The surface this antibody Fv covers, on an SCP2 domain-containing protein from Actinomycetota, is built from strands and their neighbouring loops. It mixes hydrophobic side chains with acidic and basic ones.

Target sequence: MNKEIFNYLETVTQSLNINNKDNLNKIYLQIISDEDITTINLGNSNIGFENEVDYLIIKMDESTFFNLKDNKKHPEDLMFDEKIKIKGNLDLLK

Starting binder: VH: EVQLVQSGAEVKKPGSSVKVSCKASGGTFSRHPYSWVRQAPGQGLEWMGVINLIRGTTNYAQKFQGRVTITADESTSTAYMELSSLRSEDTAVYYCARMVLFGTAATSWGQGTLVTVSS VL: NFMLTQPHSVSESPGKTVTISCTRSSGSISSGFVQWYQQRPGSAPTTVIYEGDDRRSGVPDRFSGSIDSSSNSASLTISGLKTEDEADYYCQSYDSSLKAVVFGGGTKLTVL

Co-folded model of the target and the binder:
Amino acid sequence: MNKEIFNYLETVTQSLNINNKDNLNKIYLQIISDEDITTINLGNSNIGFENEVDYLIIKMDESTFFNLKDNKKHPEDLMFDEKIKIKGNLDLLK
Amino acid sequence: EVQLVQSGAEVKKPGSSVKVSCKASGGTFSRHPYSWVRQAPGQGLEWMGVINLIRGTTNYAQKFQGRVTITADESTSTAYMELSSLRSEDTAVYYCARMVLFGTAATSWGQGTLVTVSS
Amino acid sequence: NFMLTQPHSVSESPGKTVTISCTRSSGSISSGFVQWYQQRPGSAPTTVIYEGDDRRSGVPDRFSGSIDSSSNSASLTISGLKTEDEADYYCQSYDSSLKAVVFGGGTKLTVL
């Protein structure tokens, strides 16, 4: 997994249009590669927690992450192309 | 590919302690929780506990509370499990597992370490 | 806390489809993700399904995971059975109140 991902978490969070910063601690970015799966809490970068009832997981591979970081692809197009998969409470994106 | 390589088999006497190591390679060690799971001969999988390296926290199954200690060394990318006051029923294969999402799901497993407790 | 109950064994012929159930004793099966692990004799477990329905890298698409809220259970379905699928299969979920991983008792799959 490319460690530069952590340098761009805020940029990608903005590209995903997550406006309510209070919800970031319930939203997880999951980066998937052939070798590894990494899950990152967007509010605090913590792993291993809490409330399984009210959360959102946004799943993508590394190339999709960097396409979002570089503004090369629109999130809606990536979801349509199944490059982004979302599980959980979609209302957390409001 | 993430690989978890565990220390070798051990034979221990009742009342002693064992410390099993689990060295991770090919991934980001500190960004994942690590669980320890054991399997007695002919039995199922039994979760012992987890360490979350970012939070610096551990959580243990009630059955092992007070006897198990899970630690990690980031400089060597190695997780450890120490079980004290060993009894014959602690004879099992001990596995480490690299976890994702809240420490709730394993995606990579070590090869296992047989610990035999006998007099 | 809750338990996950699996049948002790299932069997089926090569080429057929088998489903292994995993029933949660209390609370909703949907309140946590369900994982499935395969363990061949003498080997470490490997992850087949995680987060309910996602296949681990390298797992064929004939393996699938599903949830049935009405029976409060999860299922692992293996279509096009091959002799190499003969193994023990464990379901697993998470008890958030105890912050504990919970395994099912395991199912021995025999491919006749």

All structures and binding outcomes here are predictions from modelled interfaces, not measurements. Binder residues are marked VH or VL, and all others belong to the target. Numbering is sequential along each chain, not by an antibody scheme.

## Round 1: VL 50

Problem: What does the framework edit VL Y50A do?

Solution: Predicted affinity falls, and the starting design remains the current lead. The tyrosine rests against target I37, a contact alanine is probably too short to keep. The variant has no reliable pose.

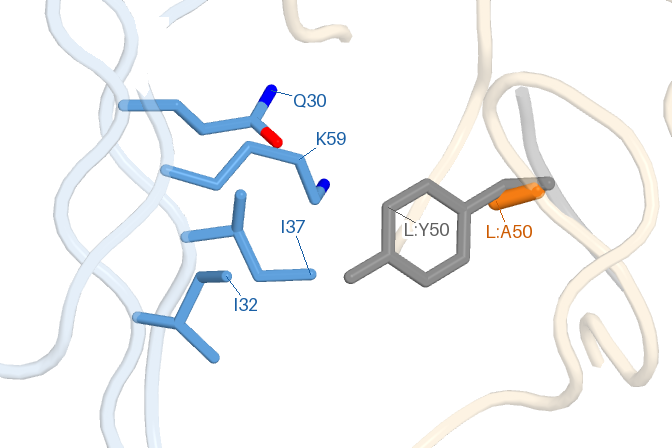
VL Y50A near target I32 and I37, with the old side chain gray, the new one orange and target residues blue. Here and below, any dashes link polar atoms that lie close in one sampled model; the text goes by what most predictions agree on, which may be fewer bonds.

## Round 2: VH 28 and VL 54

Problem: How do VH T28S in CDR-H1 and VL D54L in CDR-L2 fare together?

Solution: They bring a predicted loss and an uncertain pose. VH T28 only grazes target M1, whereas VL D54 forms salt bridges with K59, K85 and K87. Removing that charge is the likelier cause, though neither edit is tested alone.

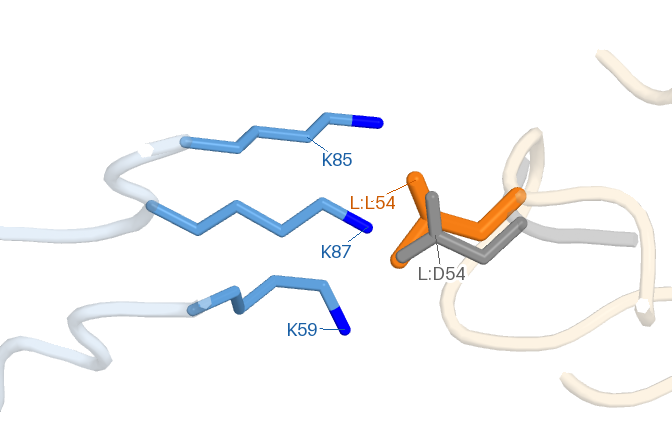
VL D54L beside target K59, K85 and K87.

## Round 3: VH 101

Problem: What follows from VH L101N in CDR-H3?

Solution: Predicted affinity rises, making this the current lead. Leucine merely leans on target T39, while asparagine hydrogen-bonds to it and lies against F49, suggesting that a small amide suits this partly polar spot. Elsewhere, VH H32 gains a hydrogen bond to target D36.

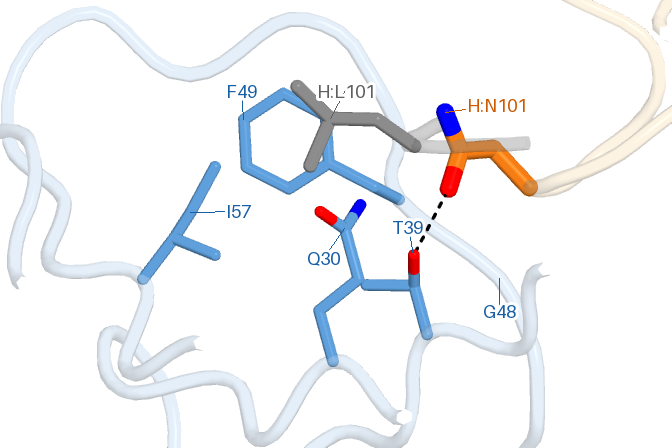
VH L101N with target T39 and F49.

## Round 4: VL 51 and 53

Problem: What happens with VL E51Y and VL D53E in CDR-L2?

Solution: The pair is predicted to diminish binding sharply, and no dependable pose emerges. In the current lead, VL E51 pairs with target K59 and hydrogen-bonds to Q30 and K87, while VL D53 pairs with K87. Tyrosine's bulk and missing charge may be responsible, but the longer glutamate could contribute.

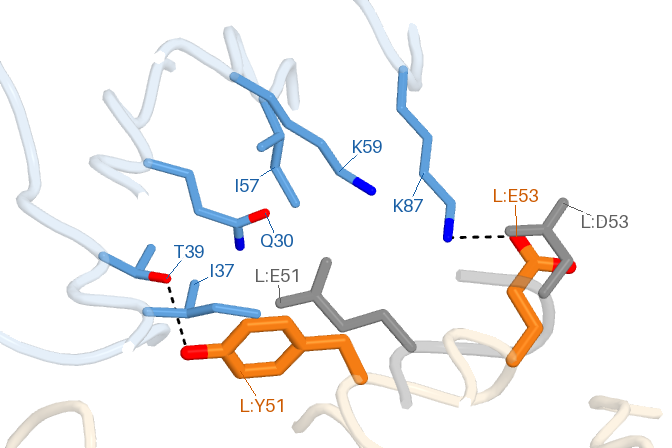
VL E51Y and VL D53E near target Q30, K59 and K87.

## Round 5: VH 26

Problem: How does VH G26H in CDR-H1 compare?

Solution: Predicted affinity is essentially unchanged, so the current lead stays. Neither residue touches the target consistently, which probably explains the indifference.

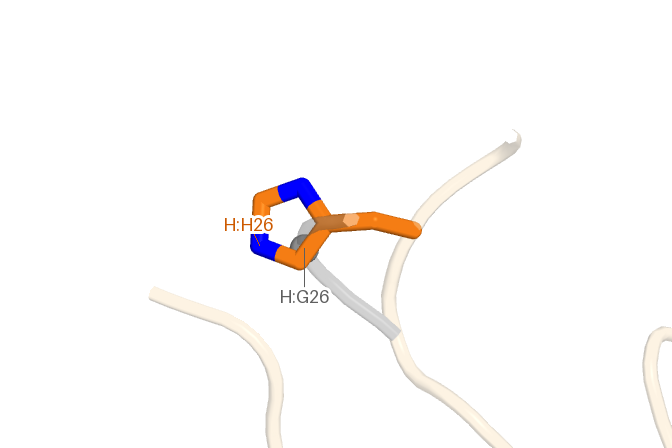
VH G26H, with no target residue close enough to draw.

## Round 6: VH 31 and 32

Problem: What do VH R31T and VH H32S do in CDR-H1?

Solution: They give a predicted gain, and both are carried forward. Threonine keeps arginine's contact with target I47, but serine only brushes D36, where histidine makes a hydrogen bond. VL R56 and VL S57 also lose hydrogen bonds to target D34. These contacts do not explain the gain, and neither edit can be credited alone.

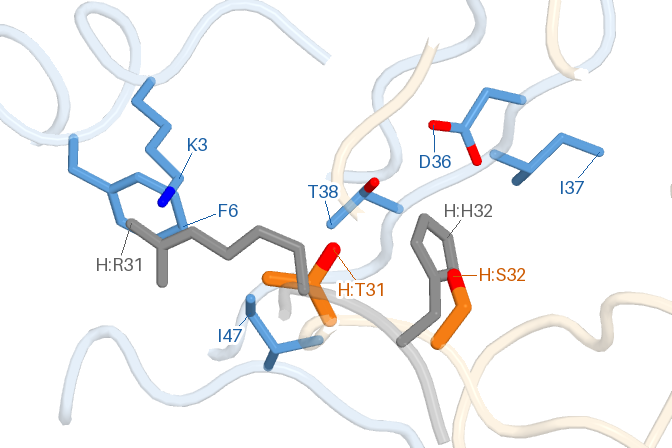
VH R31T and VH H32S near target D36 and I47.

## Round 7: VL 32

Problem: Which way does VL G32V in CDR-L1 move the prediction?

Solution: The variant is less likely to bind, by the model. Glycine skims target N51, whereas valine presses against E52. The pose shifts, and VH T31 trades target I47 for F6. The added bulk may nudge the binder into a poorer fit.

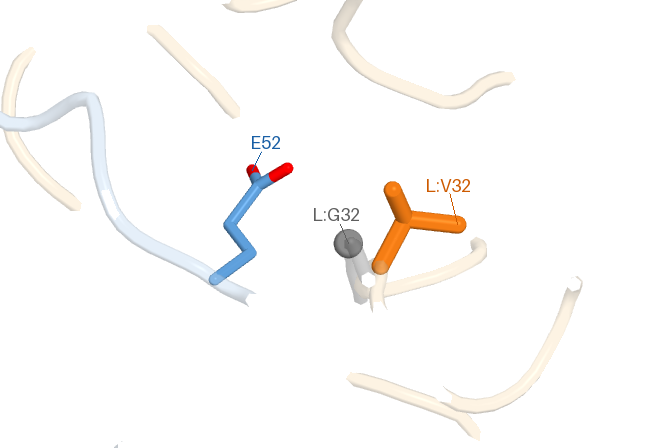
VL G32V beside target E52.

## Round 8: VL 50

Problem: What about the framework edit VL Y50L?

Solution: Predicted affinity falls steeply, with no trustworthy pose. Leucine is hydrophobic, yet like alanine it fails to replace tyrosine against target I37. The flat ring or its hydroxyl appears to matter.

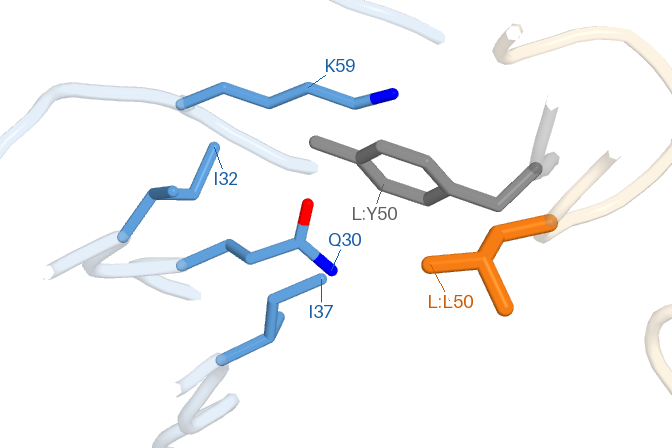
VL Y50L near target I32 and I37.

## Round 9: VH 101 and 102

Problem: What comes of combining VH N101A and VH F102G in CDR-H3?

Solution: The predicted loss is large, and the binder cannot be placed with confidence. The edits remove the amide that bonds to target T39 and the ring covering G48, F49 and E50. Either removal could matter, and glycine may also loosen the loop.

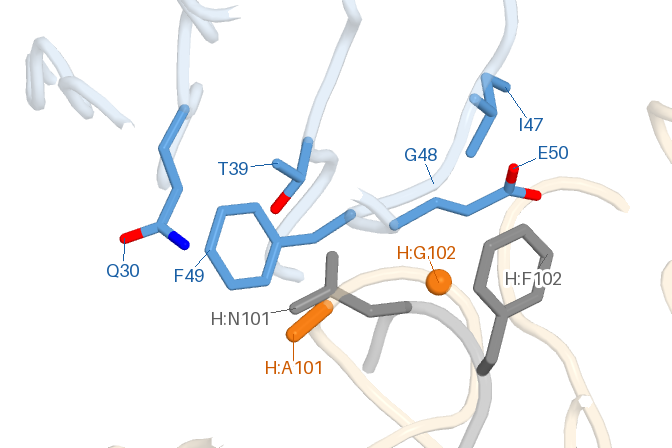
VH N101A and VH F102G near target T39, G48, F49 and E50.

## Round 10: VH 101

Problem: How does VH N101R fare alone?

Solution: It is predicted to diminish binding greatly. Asparagine fits against target T39 and F49, where a long, charged arginine may lack room. Without a credible pose, that remains an inference.

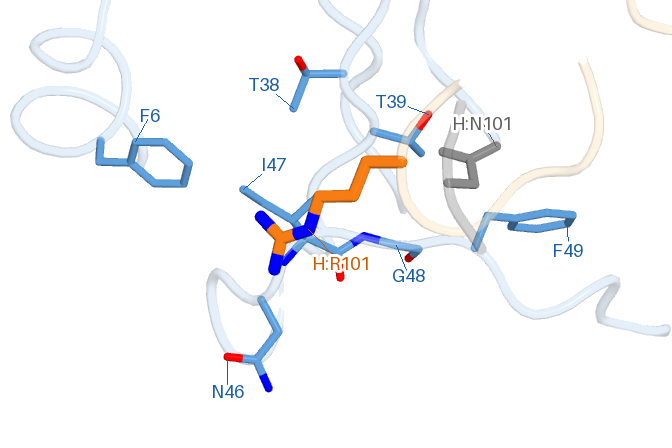
VH N101R near target T39 and F49.

## Round 11: VH 101 and 107

Problem: What if CDR-H3 takes VH N101P and VH T107F?

Solution: Binding becomes far less likely, by the model, and the pose is unresolved. Proline cannot reproduce the hydrogen bond to target T39, and phenylalanine may crowd I37, where the threonine rests. Their effects cannot be separated.

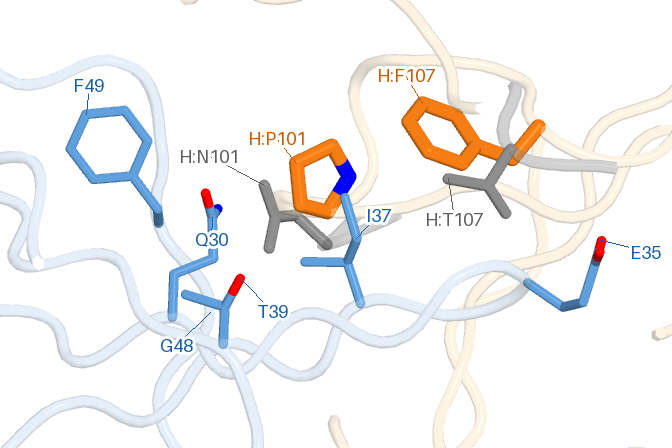
VH N101P and VH T107F near target I37, T39 and F49.

## Round 12: VH 102

Problem: What is the effect of VH F102V in CDR-H3?

Solution: It is predicted to boost binding and joins the current lead. Phenylalanine covers target G48, F49 and E50, while valine meets E52 in a shifted pose. VH N52 gains a hydrogen bond to target E52, and VH I54 moves from I47 onto G48 and E50.

VH R55 loses its salt bridge to target E50, and VH N101 exchanges its T39 hydrogen bond for bonds to Y55 and the N51 backbone. The smaller side chain seems to let the binder settle better against this target loop.

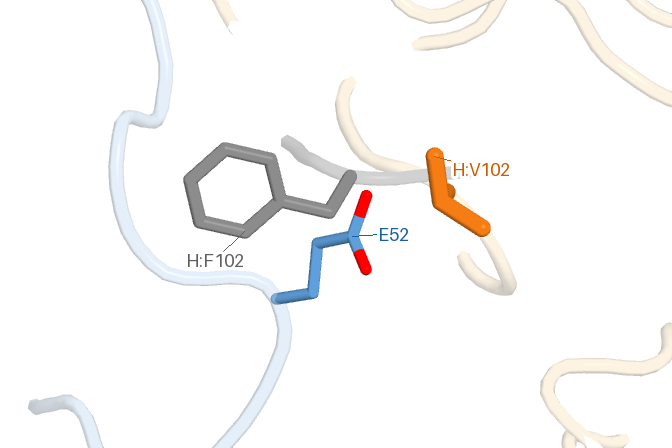
VH F102V beside target E52.

## Round 13: VH 98

Problem: Where does VH R98S in CDR-H3 leave the design?

Solution: Predicted affinity falls. Arginine forms a salt bridge with target D36, while serine makes no lasting contact. New hydrogen bonds from VH E1 and VL S57 apparently do not compensate.

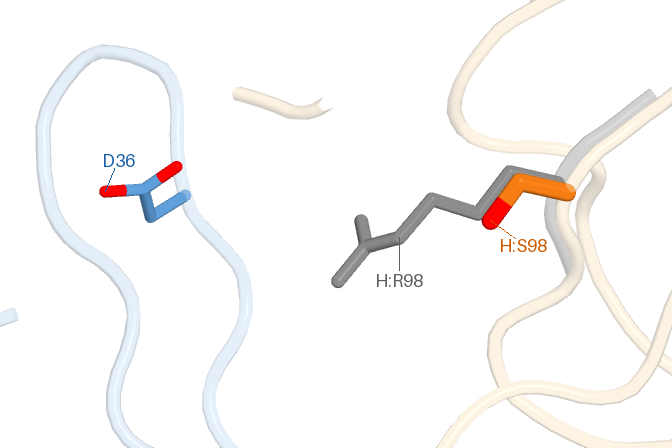
VH R98S beside target D36.

## Round 14: VH 101 and VL 96

Problem: What results from VH N101L with VL S96T in CDR-L3?

Solution: A large predicted loss follows, without a convincing pose. Leucine cannot make asparagine's hydrogen bonds to target N51 and Y55, while VL S96 hardly reaches V53. Round 3 also points toward the leucine, although this pair does not isolate it.

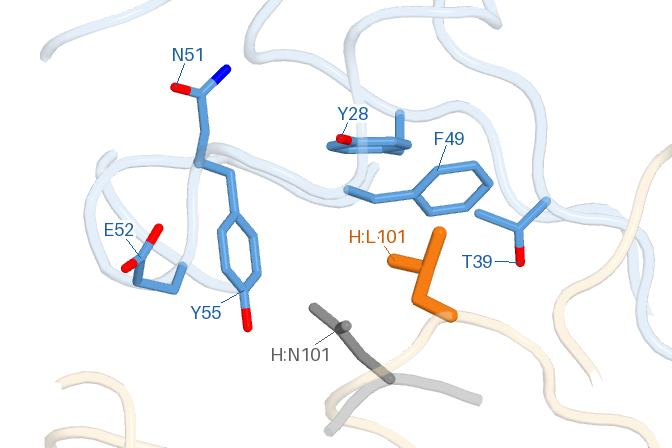
VH N101L near target F49, N51 and Y55.

## Round 15: VH 100

Problem: How does the design respond to VH V100A in CDR-H3?

Solution: Predicted affinity falls sharply. Valine spans target I37 and F49; alanine keeps I37 and adds a backbone hydrogen bond with T39, but loses F49. The pose shifts, breaking CDR-H2 contacts with target G48, E50 and E52. Valine's branches probably help hold the binder in position.

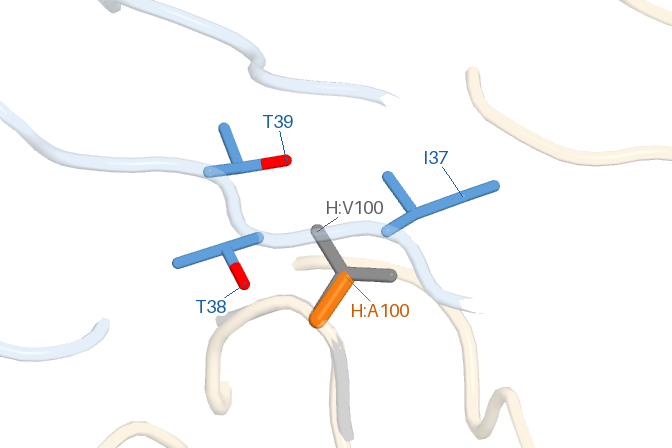
VH V100A near target I37, T38 and T39.

## Round 16: VL 53

Problem: What does VL D53G in CDR-L2 change?

Solution: The variant is much less likely to bind, by the model, and its pose is uncertain. Aspartate forms salt bridges with target K85 and K87. Losing that charge is the probable cause, perhaps compounded by a floppier loop.

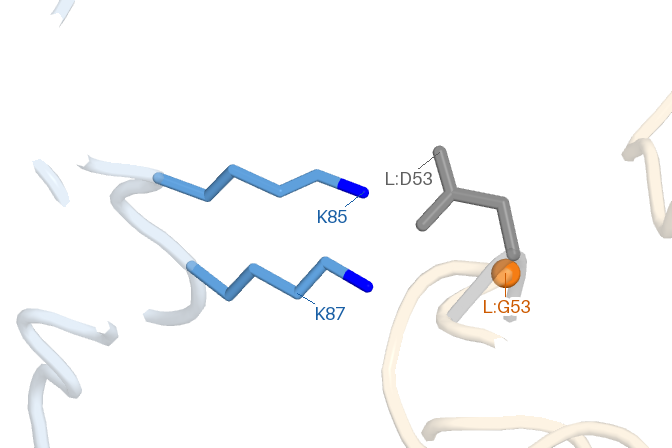
VL D53G beside target K85 and K87.

## What this target wants

The best design is the one from round 12, carrying VH R31T, VH H32S, VH L101N and VH F102V. It shows a large predicted gain over the start, with moderate confidence in the modelled interface.

Final binder: VH: EVQLVQSGAEVKKPGSSVKVSCKASGGTFSTSPYSWVRQAPGQGLEWMGVINLIRGTTNYAQKFQGRVTITADESTSTAYMELSSLRSEDTAVYYCARMVNVGTAATSWGQGTLVTVSS VL: NFMLTQPHSVSESPGKTVTISCTRSSGSISSGFVQWYQQRPGSAPTTVIYEGDDRRSGVPDRFSGSIDSSSNSASLTISGLKTEDEADYYCQSYDSSLKAVVFGGGTKLTVL

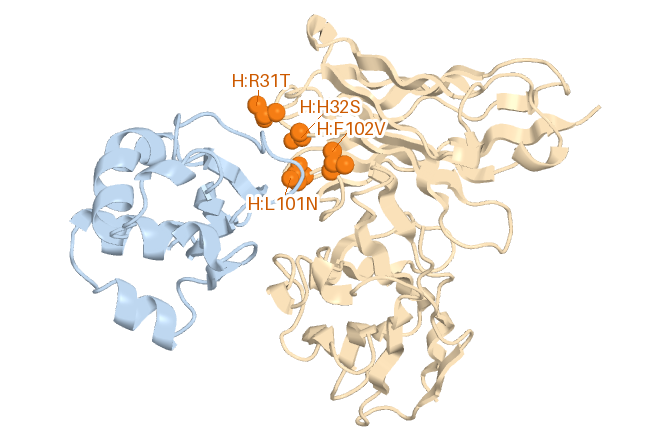
The whole final complex, with the target pale blue, the binder pale orange and side chains that differ from the start as orange spheres.

The predictions favor acidic side chains at VL 51, 53 and 54, facing target K59, K85 and K87, and arginine at VH 98 opposite D36. Around target I37, they favor tyrosine at VL 50 and valine at VH 100, which also reaches F49. Along the target loop from G48 to Y55, they prefer asparagine at VH 101 and a compact valine at VH 102, supported by CDR-H2.

They argue against removing those charges, replacing the VL 50 ring with alanine or leucine, trimming VH 100, enlarging VL G32 to valine, or putting leucine or arginine at VH 101.